The target is a thioredoxin-like fold domain-containing protein from Thermodesulfobacteriaceae.

Target sequence: MQRFVKVFGTGCLKCETLYENVKKAAQELGIEVFIEKVQDIKQMALFGVLKTPGLWIDGQLVSQGELLSVEDVKKLLSK

Starting nanobody, numbered sequentially along the chain: QVQLQESGGGLVQAGGSLRLSCAASGSISDIDIVTWYRQAPGKQREWVATMRGSVIKVYASSVEGRFTLSRDNAKNTVYLQMNSLKPEDTAVYYCNLATRRRAYWGQGTQVTVSS

Here is the predicted structure of the unmutated complex.
Amino acid sequence: MQRFVKVFGTGCLKCETLYENVKKAAQELGIEVFIEKVQDIKQMALFGVLKTPGLWIDGQLVSQGELLSVEDVKKLLSK
Amino acid sequence: QVQLQESGGGLVQAGGSLRLSCAASGSISDIDIVTWYRQAPGKQREWVATMRGSVIKVYASSVEGRFTLSRDNAKNTVYLQMNSLKPEDTAVYYCNLATRRRAYWGQGTQVTVSS
């Protein structure tokens, strides 16, 4: 089963790093993910993202305003 | 498991209209997020529009005012109404439906807008 992950951000360094951390977390867990970078302000508002970077997994905004480590993301993808 | 099938694409002249459909093999009443993407040859897939629930809709600036999302839960189908089409709207269009636990992709439908 493929997980659907959204990384919200306007191209900042933290946002790019979070994107790479999600990729690495999925690889380490051996799971398939589709990861979308979301830079559109209207989408951020729709999803309740007030601070970037934001992380959304399969219908839930699980984090915003923080750069999660690979291990943090692995825990969230394992739930 | 839900399987998605896009349809309604085709060749249309600039200024014309098409309605894309994304038909699901099962109930879509639990689908919270509906998103359409498009991908032109040689380009990365780009976001077109997103609907949360049945009411809250946002569109990419390039399509706002011309495209409209809707859904019909009785028919297990979501729609993208595309009006005032332009050659730059030419792409393969994909629907994506997400629950709180899973996302489903269609295989795409080609839209070609001629001048």

All structures and changes in binding described here come from computation, and none has been measured.

What happens when the binder's Ile56, in CDR2, changes to Arg? The change is computed to be favorable and is carried forward. Both residues rest against the target's Leu46, as arginine's long hydrocarbon stem allows, and the binder's Ile33 gains contact with the target's Trp56. That added packing may account for the benefit.

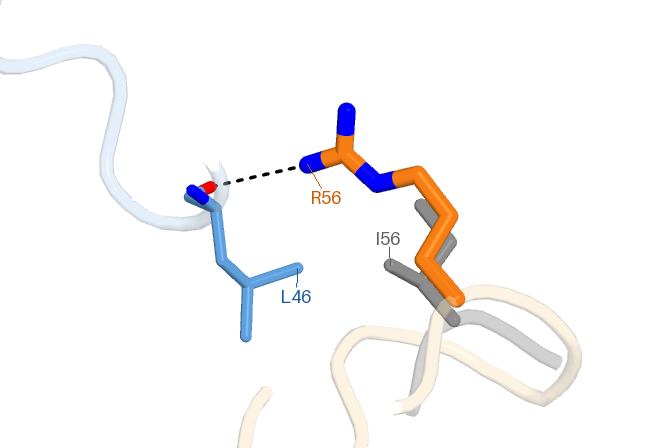
Ile56 to Arg beside the target's Leu46, with the old side chain gray, the new one orange and target residues blue. Each close-up shows one of several predicted models, with close polar atoms joined by dashes; the text follows the consensus of the predictions, so the two can differ.

How does CDR3 take Asn96 to Met together with Ala98 to Leu? The pair is computed to be strongly unfavorable. Asn96 lay against the target's Phe4 and Ala98 against its Trp56, but the variant has no reliable binding position. The larger side chains may crowd these aromatic rings, though either change could be responsible.

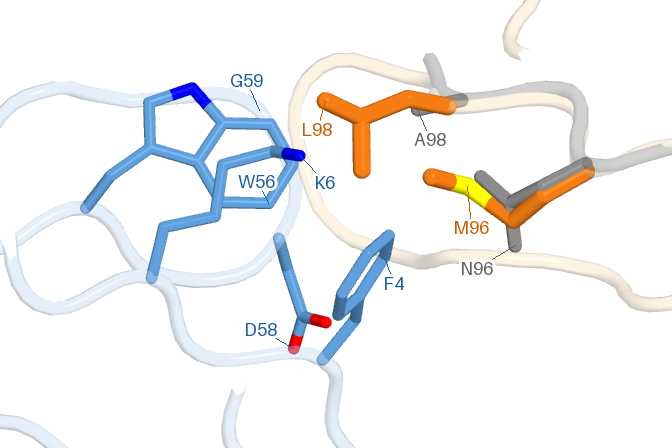
Asn96 to Met and Ala98 to Leu, overlaid on the earlier pose, near the target's Phe4, Lys6 and Trp56.

What about Tyr59 to Phe in CDR2? It is computed to be about neutral and is not kept. This position hydrogen-bonds to the target's Lys42 through its backbone, so the bond survives removal of the hydroxyl. The binder's Val58 gains contact with the target's Gln43, to no evident benefit.

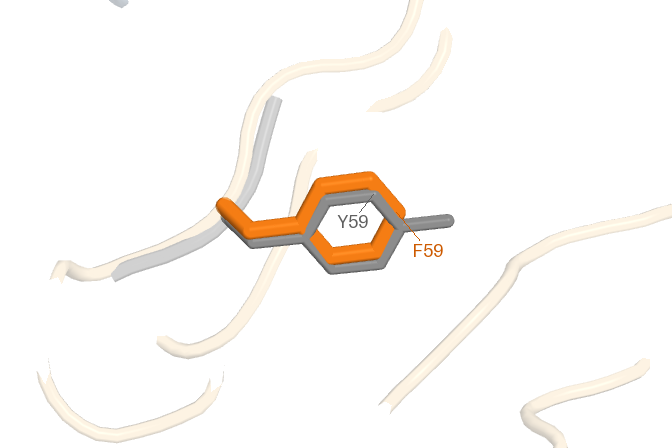
Tyr59 to Phe, with no target residue near enough to draw.

Suppose Arg100 in CDR3 changes to Tyr: what follows? The result is computed to be unfavorable. Arginine only grazed the target's Asp58, Gly59 and Gln60, and tyrosine grazes just Asp58 and Gln60, while the binder's Arg102 picks up the target's Met1. These slight contacts do not explain the loss.

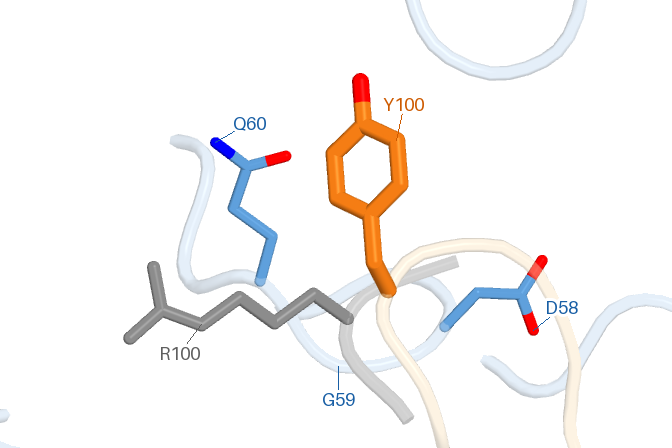
Arg100 to Tyr near the target's Asp58, Gly59 and Gln60.

What comes of Asn96 to Pro, Arg100 to Ser and Arg102 to Asp, all in CDR3? Together they are computed to be very unfavorable. Asn96 met the target's Phe4 and both arginines brushed its Asp58; now no dependable pose emerges. Proline could distort the backbone, and the new aspartate could repel Asp58, but the effects cannot be separated.

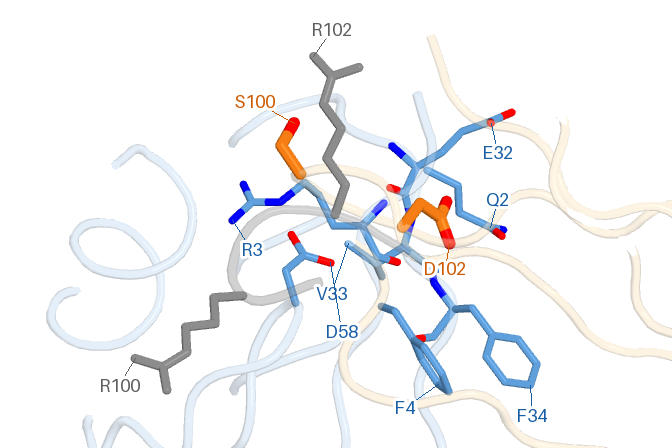
Arg100 to Ser and Arg102 to Asp, overlaid on the earlier pose, with target residues including Phe4 and Asp58.

And Arg100 to His with Ala103 to Val, in the same loop? This variant is computed to be favorable and becomes the best design so far. His100 makes a backbone hydrogen bond to the target's Gln60, which arginine only skimmed. Ala103 reached just the target's Phe4, whereas valine also meets Trp56 and Asp58, although the binder's Asn96 loses Phe4. Two extra methyl groups plausibly fill out this aromatic patch, but neither change can be credited alone.

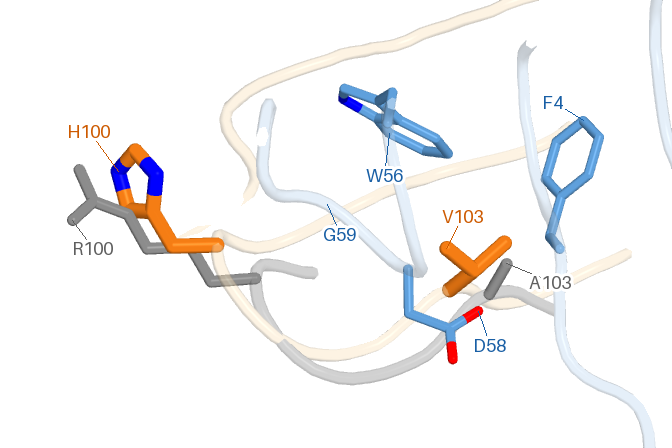
Arg100 to His and Ala103 to Val beside the target's Phe4, Trp56, Asp58 and Gly59.

What if Arg52 to Tyr and Arg56 to Ser in CDR2 join Arg102 to Lys in CDR3? The combination is computed to be markedly unfavorable. In the best design so far, both CDR2 arginines lean on the target's Leu46, Arg52 also hydrogen-bonds to its backbone, and Arg102 pairs backbone to backbone with the target's Asp58. The variant cannot be placed with confidence. Lysine could in principle keep a backbone bond, so suspicion falls more on the changes around Leu46.

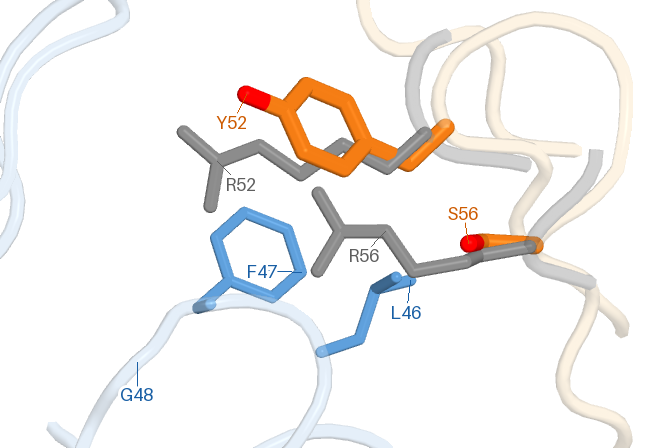
Arg52 to Tyr and Arg56 to Ser beside the target's Leu46, Phe47 and Gly48.

What does Arg52 to Pro do by itself? It is computed to be strongly unfavorable. Arginine's packing and hydrogen bond at the target's Leu46 give way to an uncertain pose. Proline has no hydrogen-bond donor and restricts the backbone, so the cause may be lost contacts, a misshapen CDR2 or both.

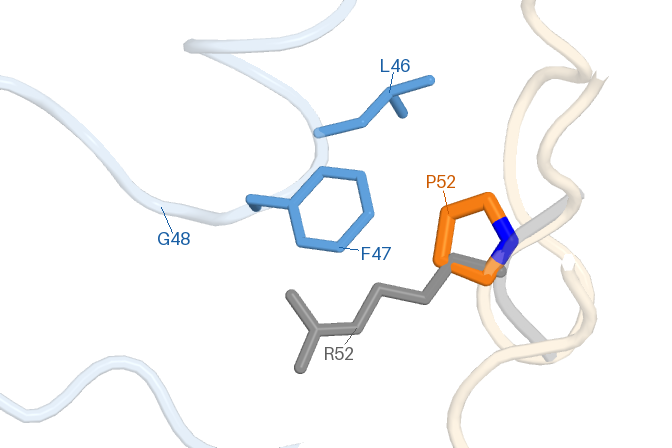
Arg52 to Pro near the target's Leu46, Phe47 and Gly48.

How does Ile33 to Trp in CDR1 fare alongside Thr99 to Asn and His100 to Leu in CDR3? The three are computed to be highly unfavorable. Ile33 nestled against the target's Phe47 and Trp56, Thr99 lightly touched its Asp58 and Gly59, and His100 bonded to its Gln60. No trustworthy pose remains. Tryptophan may be too bulky beside the two rings, though the CDR3 changes could contribute.

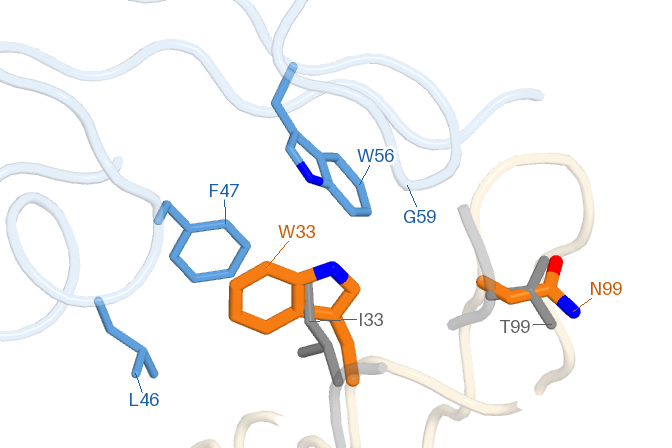
Ile33 to Trp and Thr99 to Asn with the target's Leu46, Phe47, Trp56 and Gly59.

What is the effect of Ser29 to Ala in CDR1? It is computed to make little difference and is set aside. Neither residue holds a lasting contact with the target, which fits that result. The binder's Val58 again picks up the target's Gln43 without a clear gain.

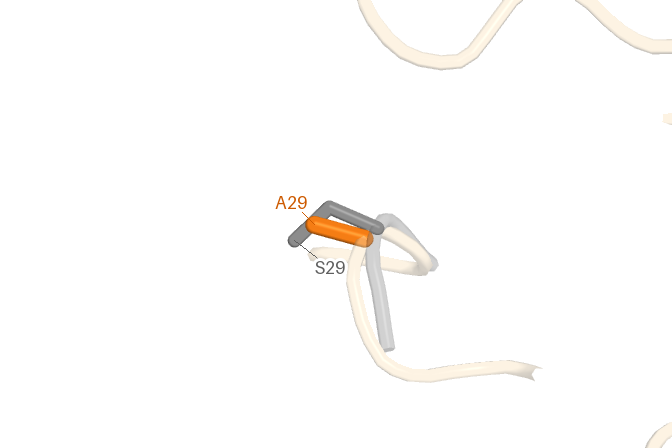
Ser29 to Ala, with no target residue within drawing range.

What if Ser29 to Ala and Tyr59 to Phe are combined with Ile31 to Val in CDR1? The set is computed to be favorable, and all three enter the best design so far. Positions 29 and 31 have no persistent target contact before or after, and Phe59 retains the backbone bond to the target's Lys42, so the contacts leave the gain unexplained. The two repeated changes were each about neutral alone, which suggests Val31 or the combination, but Val31 is never tried separately.

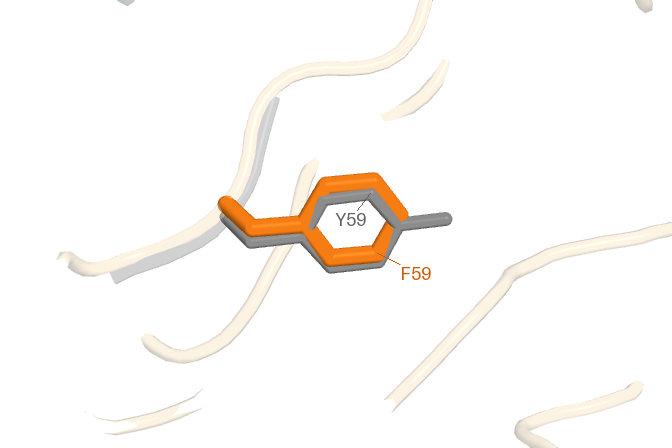
Tyr59 to Phe in this variant, with no target residue close enough to show.

Where do Arg52 to His, Arg56 to Asn and Ala98 to Thr lead? They are computed to be very unfavorable. Both arginines flanked the target's Leu46, with Arg52 bonded to its backbone and Arg56 by now bonded to that of Ala45, while Ala98 sat against the target's Trp56. The variant finds no convincing placement. Histidine and asparagine may be too short to reach those backbone atoms, and threonine may fit poorly at the ring.

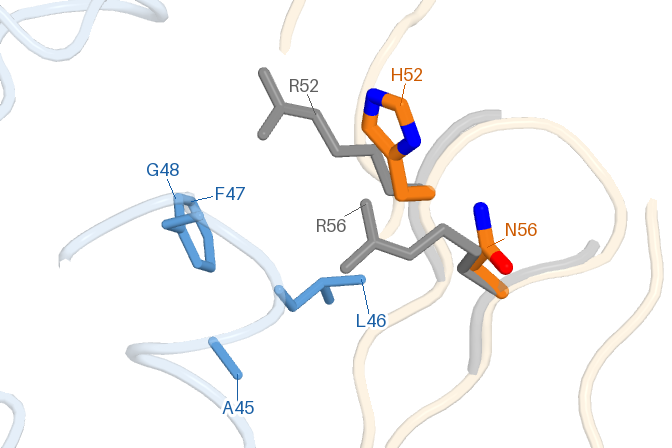
Arg52 to His and Arg56 to Asn, overlaid on the earlier pose, near the target's Ala45, Leu46, Phe47 and Gly48.

What about Arg52 to Ala paired with Thr99 to Val? This pair is computed to be strongly unfavorable. Alanine still touches the target's Leu46 but loses the hydrogen bond to its backbone. Val99 gives up threonine's faint contacts with the target's Asp58 and Gly59, and the binder's His100 loses its bond to Gln60. With two loops affected, the blame is uncertain, but touching Leu46 may not be enough at position 52.

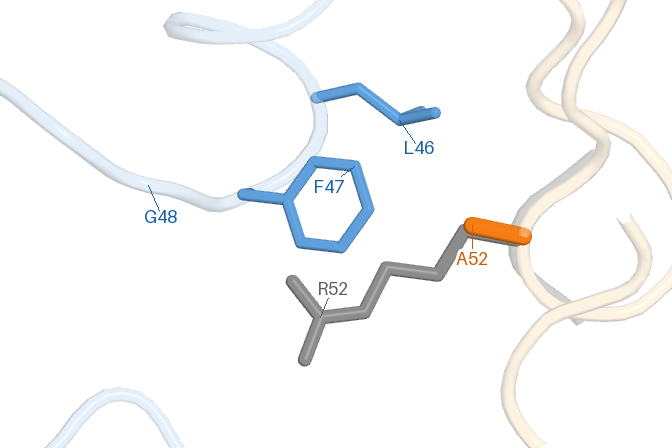
Arg52 to Ala beside the target's Leu46, Phe47 and Gly48.

How does Thr50 to Val in CDR2 compare? It is computed to be roughly neutral and is not adopted. Valine, much like threonine in shape, keeps the target's Leu46 and Phe47 and adds Gln43, while the binder's Ile33 loses the target's Trp56. Gain and loss may cancel, and the hydroxyl appears dispensable.

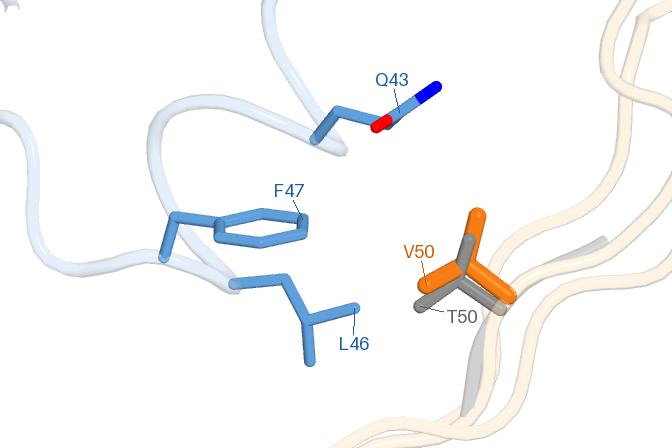
Thr50 to Val with the target's Gln43, Leu46 and Phe47.

What happens with the binder's Val58 to Pro, also in CDR2? The change is computed to be sharply unfavorable. Valine lay against the target's Lys42, and proline touches both Lys42 and Leu46, so the contacts do not account for the result. Proline may instead strain the binder's backbone in this stretch.

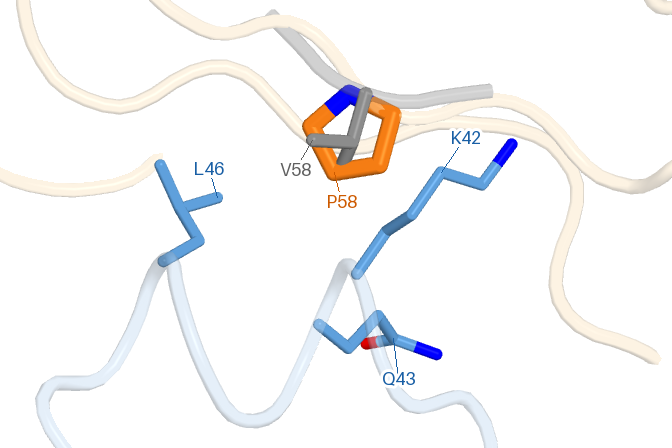
Val58 to Pro near the target's Lys42, Gln43 and Leu46.

And what of Arg52 to Gln, Val58 to Phe and Val103 to His? Collectively they are computed to be highly unfavorable. The original residues held, respectively, the target's Leu46, its Lys42, and its Phe4, Trp56 and Asp58; the variant has no credible pose. Shorter reach at 52, extra bulk at 58 or a polar ring at 103 could each be the cause.

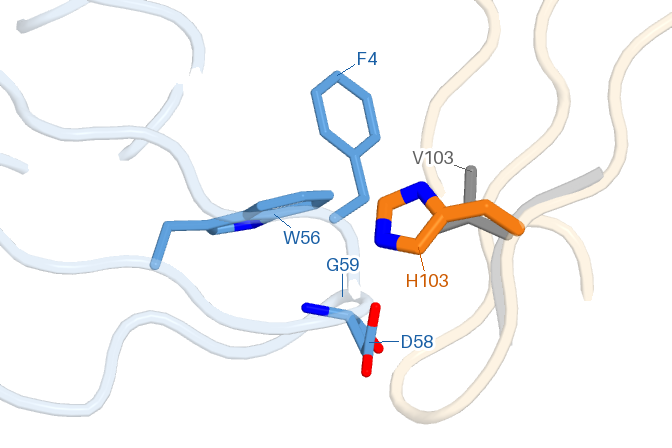
Val103 to His, overlaid on the earlier pose, beside the target's Phe4, Trp56, Asp58 and Gly59.

The best design overall carries Ser29 to Ala, Ile31 to Val, Ile56 to Arg, Tyr59 to Phe, Arg100 to His and Ala103 to Val. Its predicted binding is much better than that of the starting design, with moderate confidence in the interface.

Its sequence: QVQLQESGGGLVQAGGSLRLSCAASGSIADVDIVTWYRQAPGKQREWVATMRGSVRKVFASSVEGRFTLSRDNAKNTVYLQMNSLKPEDTAVYYCNLATHRRVYWGQGTQVTVSS

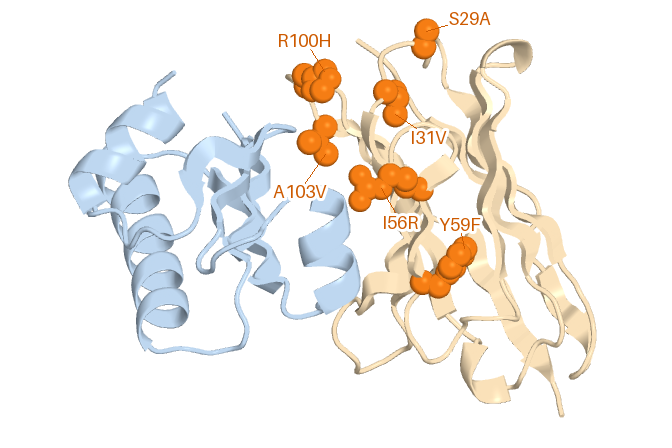
The whole final complex, with the target pale blue, the binder pale orange and the changed side chains as orange spheres.

So what does this target want from a binder? Along its helix, the predictions favor arginines at binder positions 52 and 56, long enough to cover Leu46 and hydrogen-bond to the backbones of Leu46 and Ala45. Threonine or valine at binder position 50 suits the target's Leu46 and Phe47. The target's Lys42 is met by the binder's Val58 and the backbone at position 59, where tyrosine and phenylalanine both serve.

Against the target's aromatic Phe4, Phe47 and Trp56, the predictions favor compact nonpolar side chains: the binder's Ile33, Ala98 and Val103, the last accompanied by His100 with its backbone bond to the target's Gln60. The binder's framework, never varied, completes the interface, with Tyr37 bonding to the target's Lys6 and Glu36, Trp47 lying on Asp40 and Gln43, and Trp105 on Phe4 and Phe34.

The predictions argue against proline at binder positions 52 and 58 and tyrosine at 100. Every variant that replaces Arg52 fares much worse, though only proline is tried alone. Larger side chains at 33, 96 and 98 also call for caution, on the weaker evidence of combined changes.